Interviewer: The target is a Bacillota sporulation protein of the YlmC/YmxH family: MLLSELAEKEIVNLHDGAKLGTMGESDIRINDQGGIEAIIVSPRANHVWFLAKNSNRENENIVIPWQAVKKIGNEVIIVDIDIPSL

The starting nanobody, numbered sequentially, is: AVQLQASGGGFVQPGGSLRLSCAASGFTSSILVMGWFRQAPGKEREFVSYIWVSSGSTYYEDSVKGRFTISRDNSKNTVYLQMNSLRAEDTATYYCAAGVGGRIGRNPRYYNYWGQGTQVTVSS

Designer: All structures and binding outcomes here are computed predictions, not measurements.

Interviewer: Does the binder's grip weaken or strengthen with leucine in place of Gly105 and lysine in place of Arg109?

Designer: It weakens greatly in the prediction, leaving no reliable pose. In CDR3, Gly105 grazes target Asn59, while Arg109 hydrogen-bonds to target Ser85 and Leu86. Lysine may not reproduce those bonds, but either mutation could be responsible.

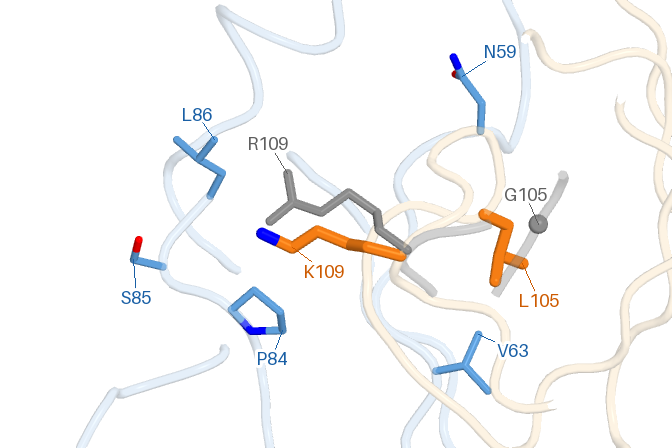
Lys109 and Leu105 with target Asn59, Ser85 and Leu86; old side chains are gray, new ones orange and target residues blue. Dashes in these pictures mark polar contacts in a single prediction; some don't hold up in repeat predictions, and the text doesn't count them.

Interviewer: Is leucine in place of Ile104 a gain, a loss or neutral?

Designer: A predicted loss. Either side chain at this CDR3 position rests against target Val63, but binder Arg109 loses its bond to the backbone of target Leu86, perhaps because the loop shifts.

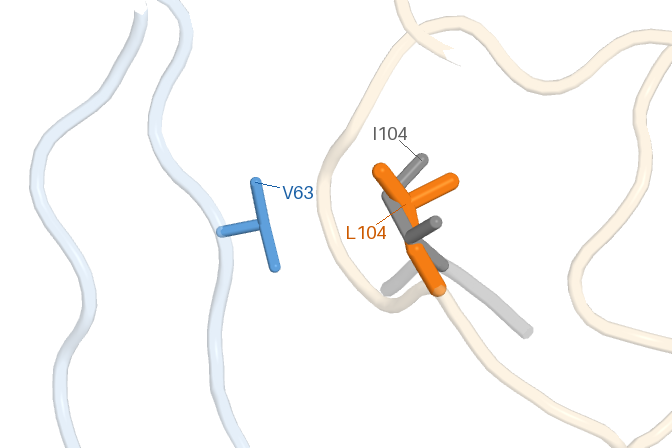
Leucine in place of Ile104, with target Val63.

Interviewer: With isoleucine in place of Gly99, threonine in place of Val100 and leucine in place of Ile104, does it bind more or less avidly?

Designer: More avidly, by prediction, making this the best design so far. Leu104 now trades target Val63 for Glu58 and pairs its backbone with target Glu60 and Asn61. Earlier in CDR3, position 99 still has no stable contact, and 100 still skims target Pro65. Since Leu104 alone hurts, its companions may reshape the loop.

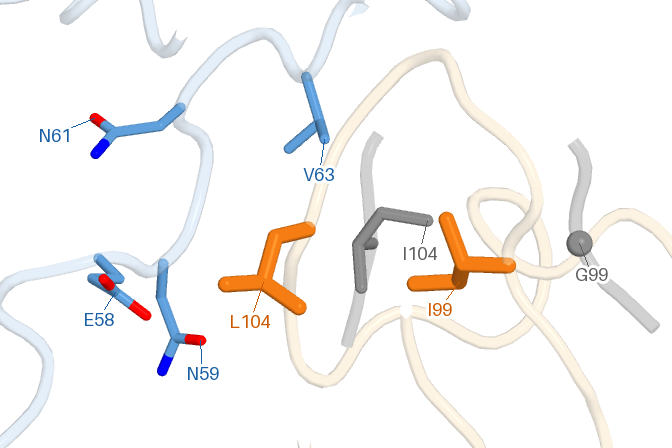
The Leu104 and Ile99 mutations, with target Glu58, Asn61 and Val63.

Interviewer: How do phenylalanine in place of Tyr59 and asparagine in place of Arg106 look?

Designer: Promising: modelled binding improves, and both carry forward. Without its hydroxyl, the CDR2 ring goes from brushing target Asn56 to packing against it, and binder Tyr50 gains a hydrogen bond there. Position 106 in CDR3 stays peripheral. Neither mutation can take sole credit.

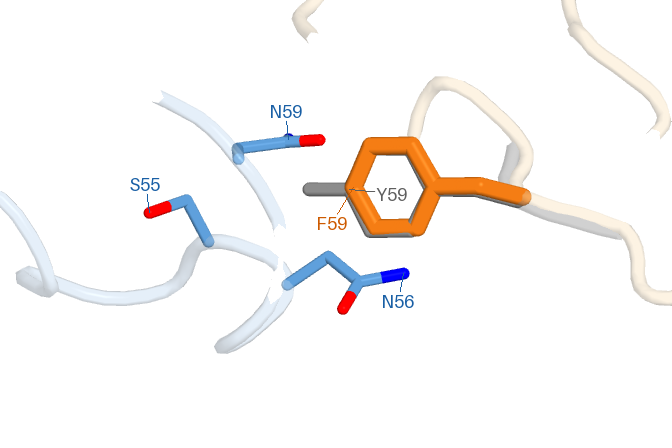
Phenylalanine in place of Tyr59, with target Asn56 and Asn59.

Interviewer: Do valine in place of Ser54 and asparagine in place of Leu104 cost us anything?

Designer: Yes, much of the predicted binding, and no credible pose remains. Valine cannot make the hydrogen bond from CDR2's Ser54 to target Glu37, and polar asparagine may not replace leucine's packing against target Glu58.

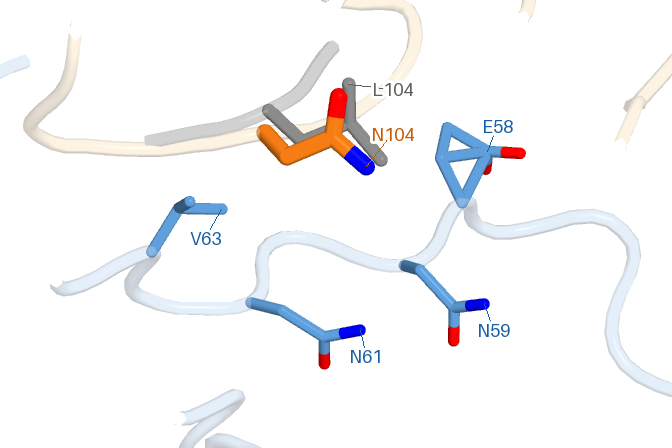
Asparagine in place of Leu104, with target Glu58 and Asn61.

Interviewer: Is the binder improved by leucine in place of Ile99?

Designer: It appears so in the prediction, and this becomes the best design so far. Leu99 only grazes target Val63, so the benefit may be indirect. Binder Tyr50 switches a hydrogen bond from target Asn59 to Glu58, and binder Asn106 gains a backbone bond to Asn59, though binder Tyr110 loses its bond to target Glu60.

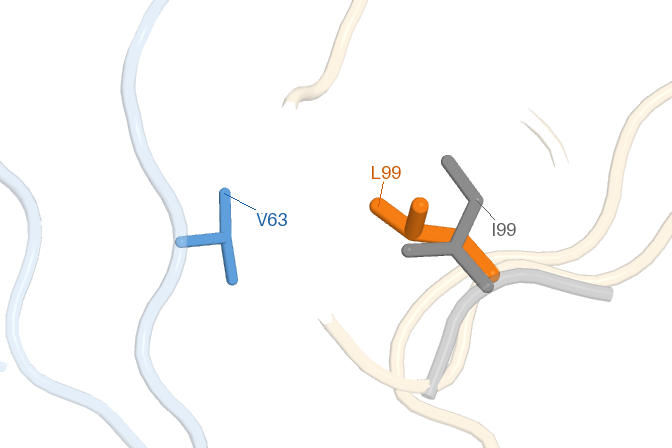
Leucine in place of Ile99, with target Val63.

Interviewer: Do phenylalanine in place of Leu32, histidine in place of Tyr50 and leucine in place of Gly102 weaken or strengthen binding?

Designer: They sharply weaken predicted binding, and the pose becomes uncertain. All three loops are affected: Leu32 lies against target Glu37 and Pro65, Tyr50 bonds to target Asn56 and Glu58, and Gly102 pairs backbones with target Val63. A side chain at 102 might obstruct that pairing, though this candidate cannot isolate it.

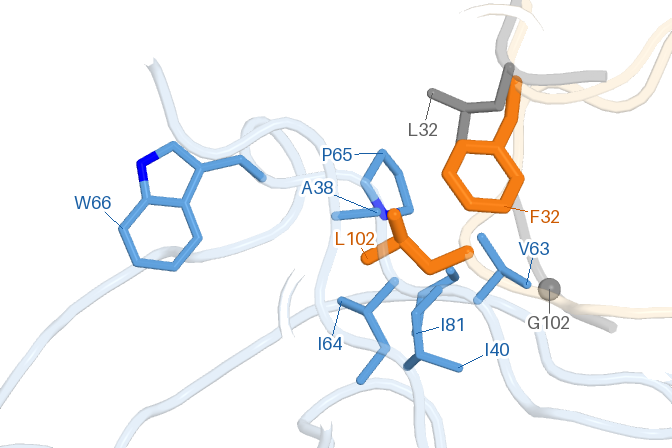
The Leu102 and Phe32 mutations laid onto the earlier pose, with target Val63 and Pro65.

Interviewer: Gain, loss or neutral for tryptophan in place of Arg103?

Designer: A large computed loss. This CDR3 ring touches more of the target, including Pro43, Leu51 and Ile62, but gives up arginine's bond to the Glu60 backbone. Binder Tyr50 and Trp52 also lose their bonds to target Glu58. Extra hydrophobic contact apparently cannot repay the polar losses.

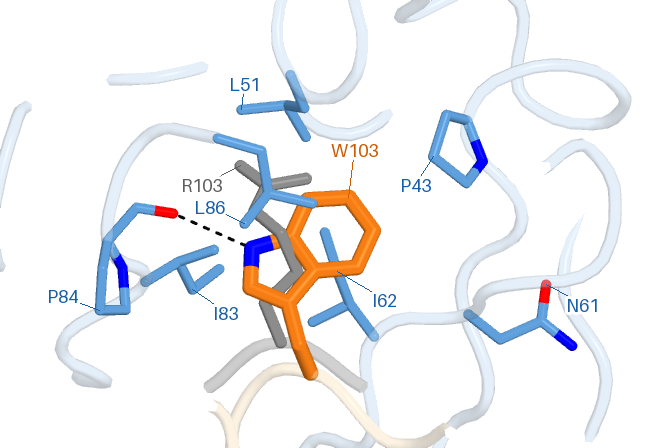
Tryptophan in place of Arg103, with target Pro43, Leu51 and Ile62.

Interviewer: With aspartate in place of Tyr50, methionine in place of Trp52 and threonine in place of Ser57, is binding more or less avid?

Designer: Less avid, the prediction suggests. In CDR2, Asp50 gains a salt bridge to target Arg57, but Met52 only skims target Arg29 and Thr57 has no stable contact. Losing tryptophan's broad packing and both aromatics' hydrogen bonds probably outweighs the new charge pair.

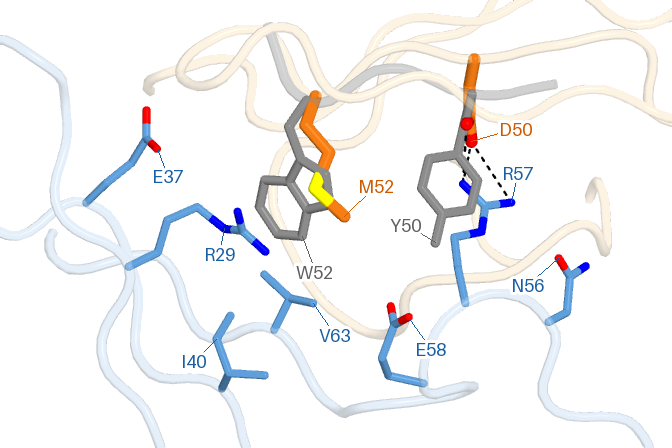
The Met52 and Asp50 mutations, with target Arg29, Arg57 and Glu58.

Interviewer: How does valine in place of Thr100 look?

Designer: Unremarkable, with predicted binding about unchanged, so threonine stays. These similarly shaped residues both just brush target Pro65, suggesting the hydroxyl matters little.

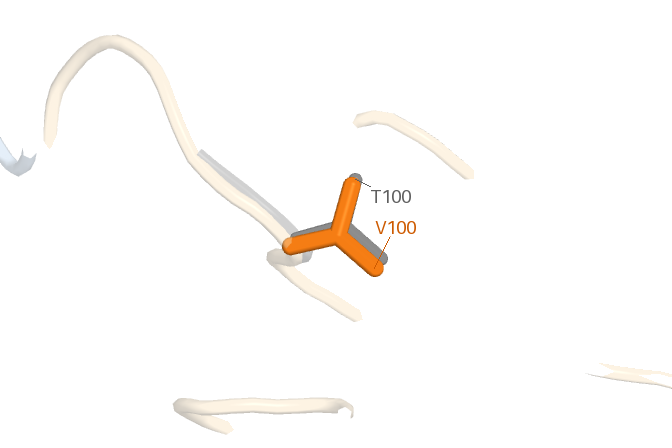
Valine in place of Thr100.

Interviewer: Do aspartate in place of Ser54 and tyrosine in place of Pro108 cost anything?

Designer: Yes, computed binding falls steeply. Asp54 hydrogen-bonds to target Asn31, which serine only grazes, but brings a negative charge beside target Glu37. Repulsion is plausible, although replacing proline could also disturb CDR3 without position 108 touching the target.

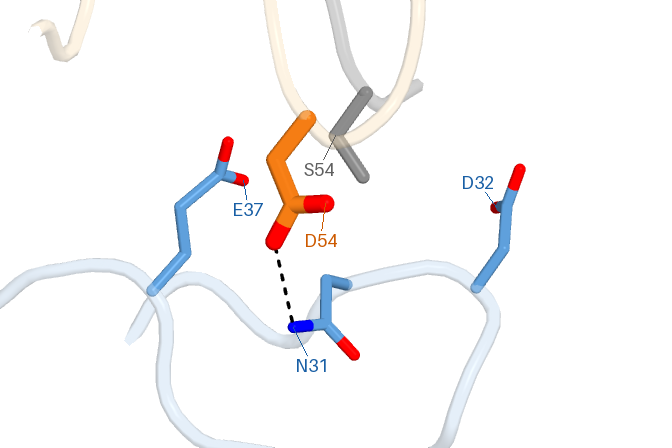
Aspartate in place of Ser54, with target Asn31, Asp32 and Glu37.

Interviewer: Is the binder improved by valine in place of Leu104?

Designer: It appears not; predicted binding is far worse, with no dependable pose. Shorter valine may fail to reach target Glu58 or to support the backbone pairing with Glu60 and Asn61. Being hydrophobic seems insufficient here.

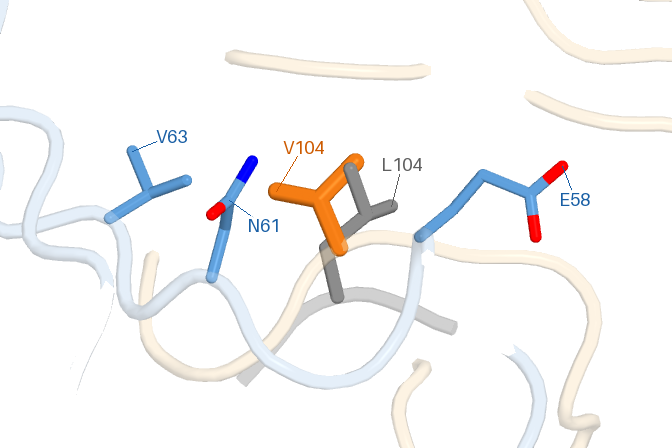
Valine in place of Leu104, with target Glu58, Asn61 and Val63.

Interviewer: Do arginine in place of Leu32, glutamate in place of Trp52 and histidine in place of Phe59 weaken or strengthen binding?

Designer: They weaken it severely in the prediction, leaving the pose unresolved. Side chains that cover target Pro65, Val63 and Asn56, respectively, all turn charged or more polar, which probably undermines their packing.

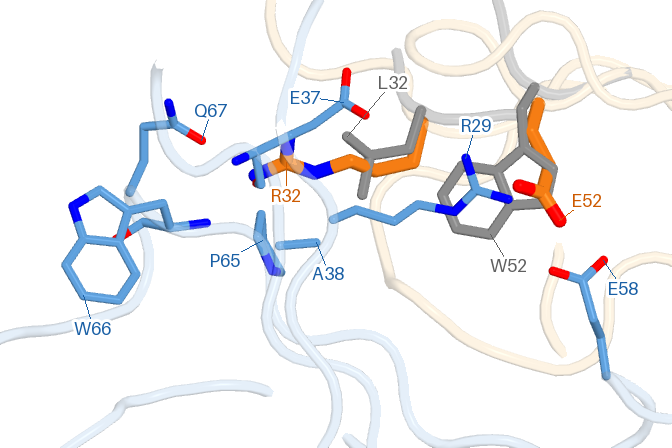
The Glu52 and Arg32 mutations laid onto the earlier pose, with target Arg29, Glu37 and Pro65.

Interviewer: How would you label tyrosine in place of Gly101 with leucine in place of Arg109?

Designer: A large predicted loss, without a trustworthy pose. Leucine's side chain cannot donate arginine's hydrogen bonds to the backbone of target Ser85 and Leu86. Tyrosine may also crowd CDR3 where glycine skims target Val63, Pro65 and Ile81.

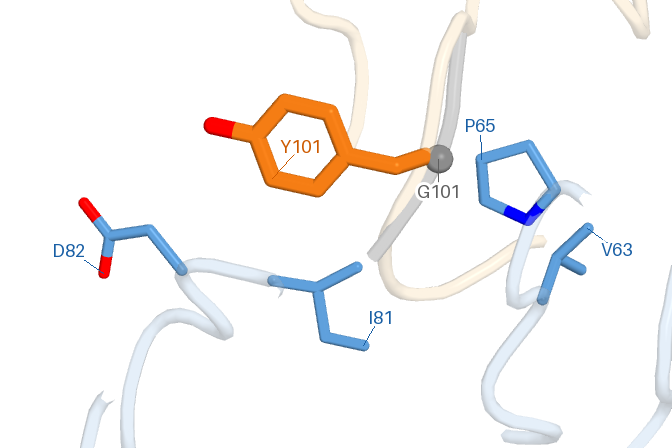
Tyrosine in place of Gly101, with target Val63, Pro65 and Ile81.

Interviewer: With lysine in place of Arg103, is binding more or less avid?

Designer: Less avid, as modelled. Lysine keeps the charge and still lies against target Glu60 and Pro84, but bonds to neither backbone. As with tryptophan, this points to the value of arginine's forked array of hydrogen-bond donors.

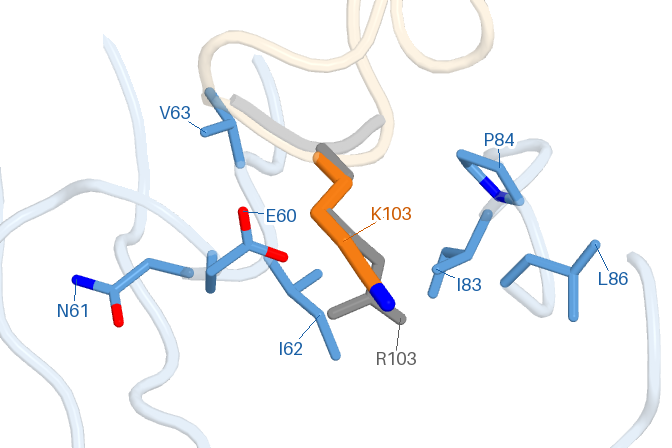
Lysine in place of Arg103, with target Glu60, Pro84 and Leu86.

Interviewer: How do tyrosine in place of Phe59, valine in place of Leu104 and arginine in place of Asn106 look?

Designer: Poor; expected binding deteriorates greatly, and no clear pose emerges. This candidate reverses an earlier favorable pair, now touching target Asn56 and Asn59, but Val104 alone is enough for a large drop.

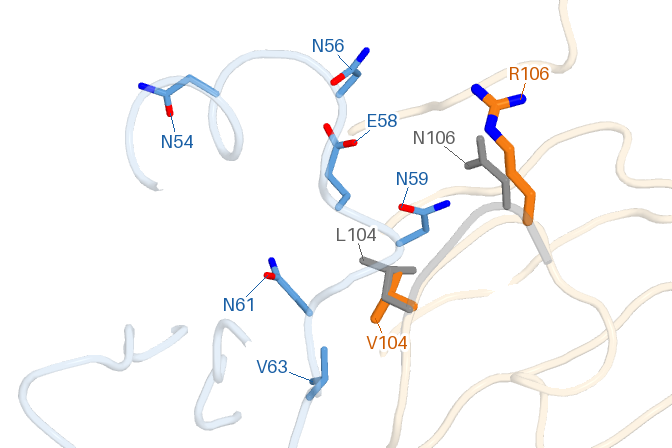
The Val104 and Arg106 mutations, with target Asn56, Glu58 and Asn59.

Interviewer: Does threonine in place of Ser57 cost anything by itself?

Designer: No cost; predicted binding holds, though serine stays. Either residue merely brushes target Arg29, so the earlier CDR2 candidate containing Thr57 probably suffers from replacing its aromatics.

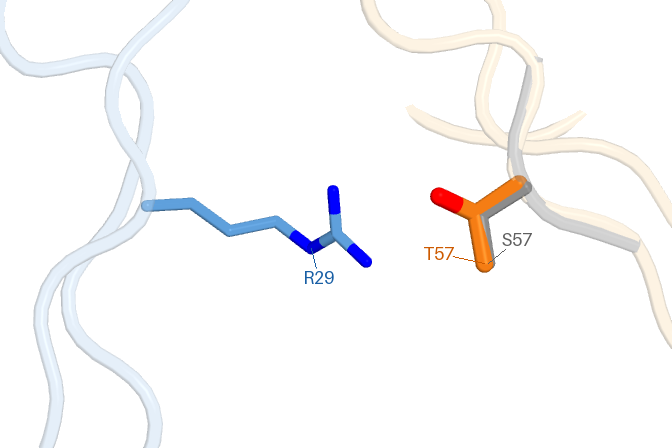
Threonine in place of Ser57, with target Arg29.

Interviewer: Is the binder improved by tryptophan in place of Gly101?

Designer: It appears not; computed binding worsens drastically, with no convincing pose. This single mutation suggests there is little room beside target Val63, Pro65 and Ile81, which also fits the tyrosine candidate.

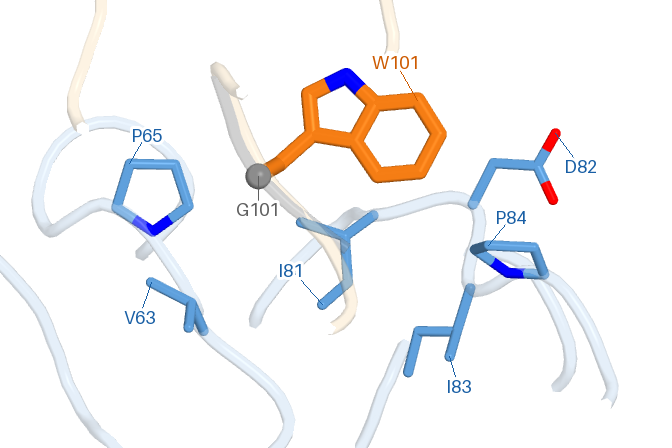
Tryptophan in place of Gly101, with target Val63, Pro65 and Ile81.

Interviewer: Which design is best overall?

Designer: The one carrying Phe59, Leu99, Thr100, Leu104 and Asn106. It has a confidently modelled interface and is predicted to bind far better than the start: AVQLQASGGGFVQPGGSLRLSCAASGFTSSILVMGWFRQAPGKEREFVSYIWVSSGSTFYEDSVKGRFTISRDNSKNTVYLQMNSLRAEDTATYYCAALTGGRLGNNPRYYNYWGQGTQVTVSS

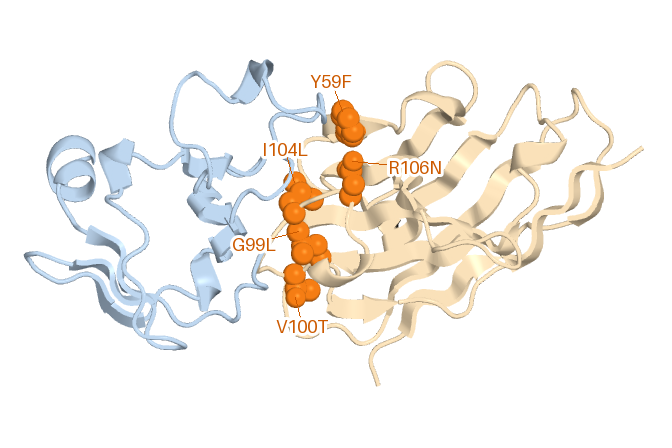
The final complex, with the target pale blue, the binder pale orange and the changed side chains as orange spheres.

Interviewer: What does this target want from a binder?

Designer: The predictions favor a CDR3 that hydrogen-bonds to the target's backbone. Binder Gly102 pairs with target Val63, and Leu104 with target Glu60 and Asn61, although leucine is favored only alongside changes earlier in the loop, where Leu99 does best. Arginine at 103 bridges target Glu60 and Pro84, while arginine at 109 holds target Ser85 and Leu86.

Around that, they favor hydrophobic Leu32 against target Pro65, and the binder aromatics Tyr50, Trp52 and Phe59 facing target Arg29, Asn56 and Glu58, though that evidence comes from combined mutations. Binder positions 57 and 100 tolerate conservative swaps.

They argue against bulky rings at 101, lysine or tryptophan at 103, valine at 104 and, less certainly, a negative charge near target Glu37.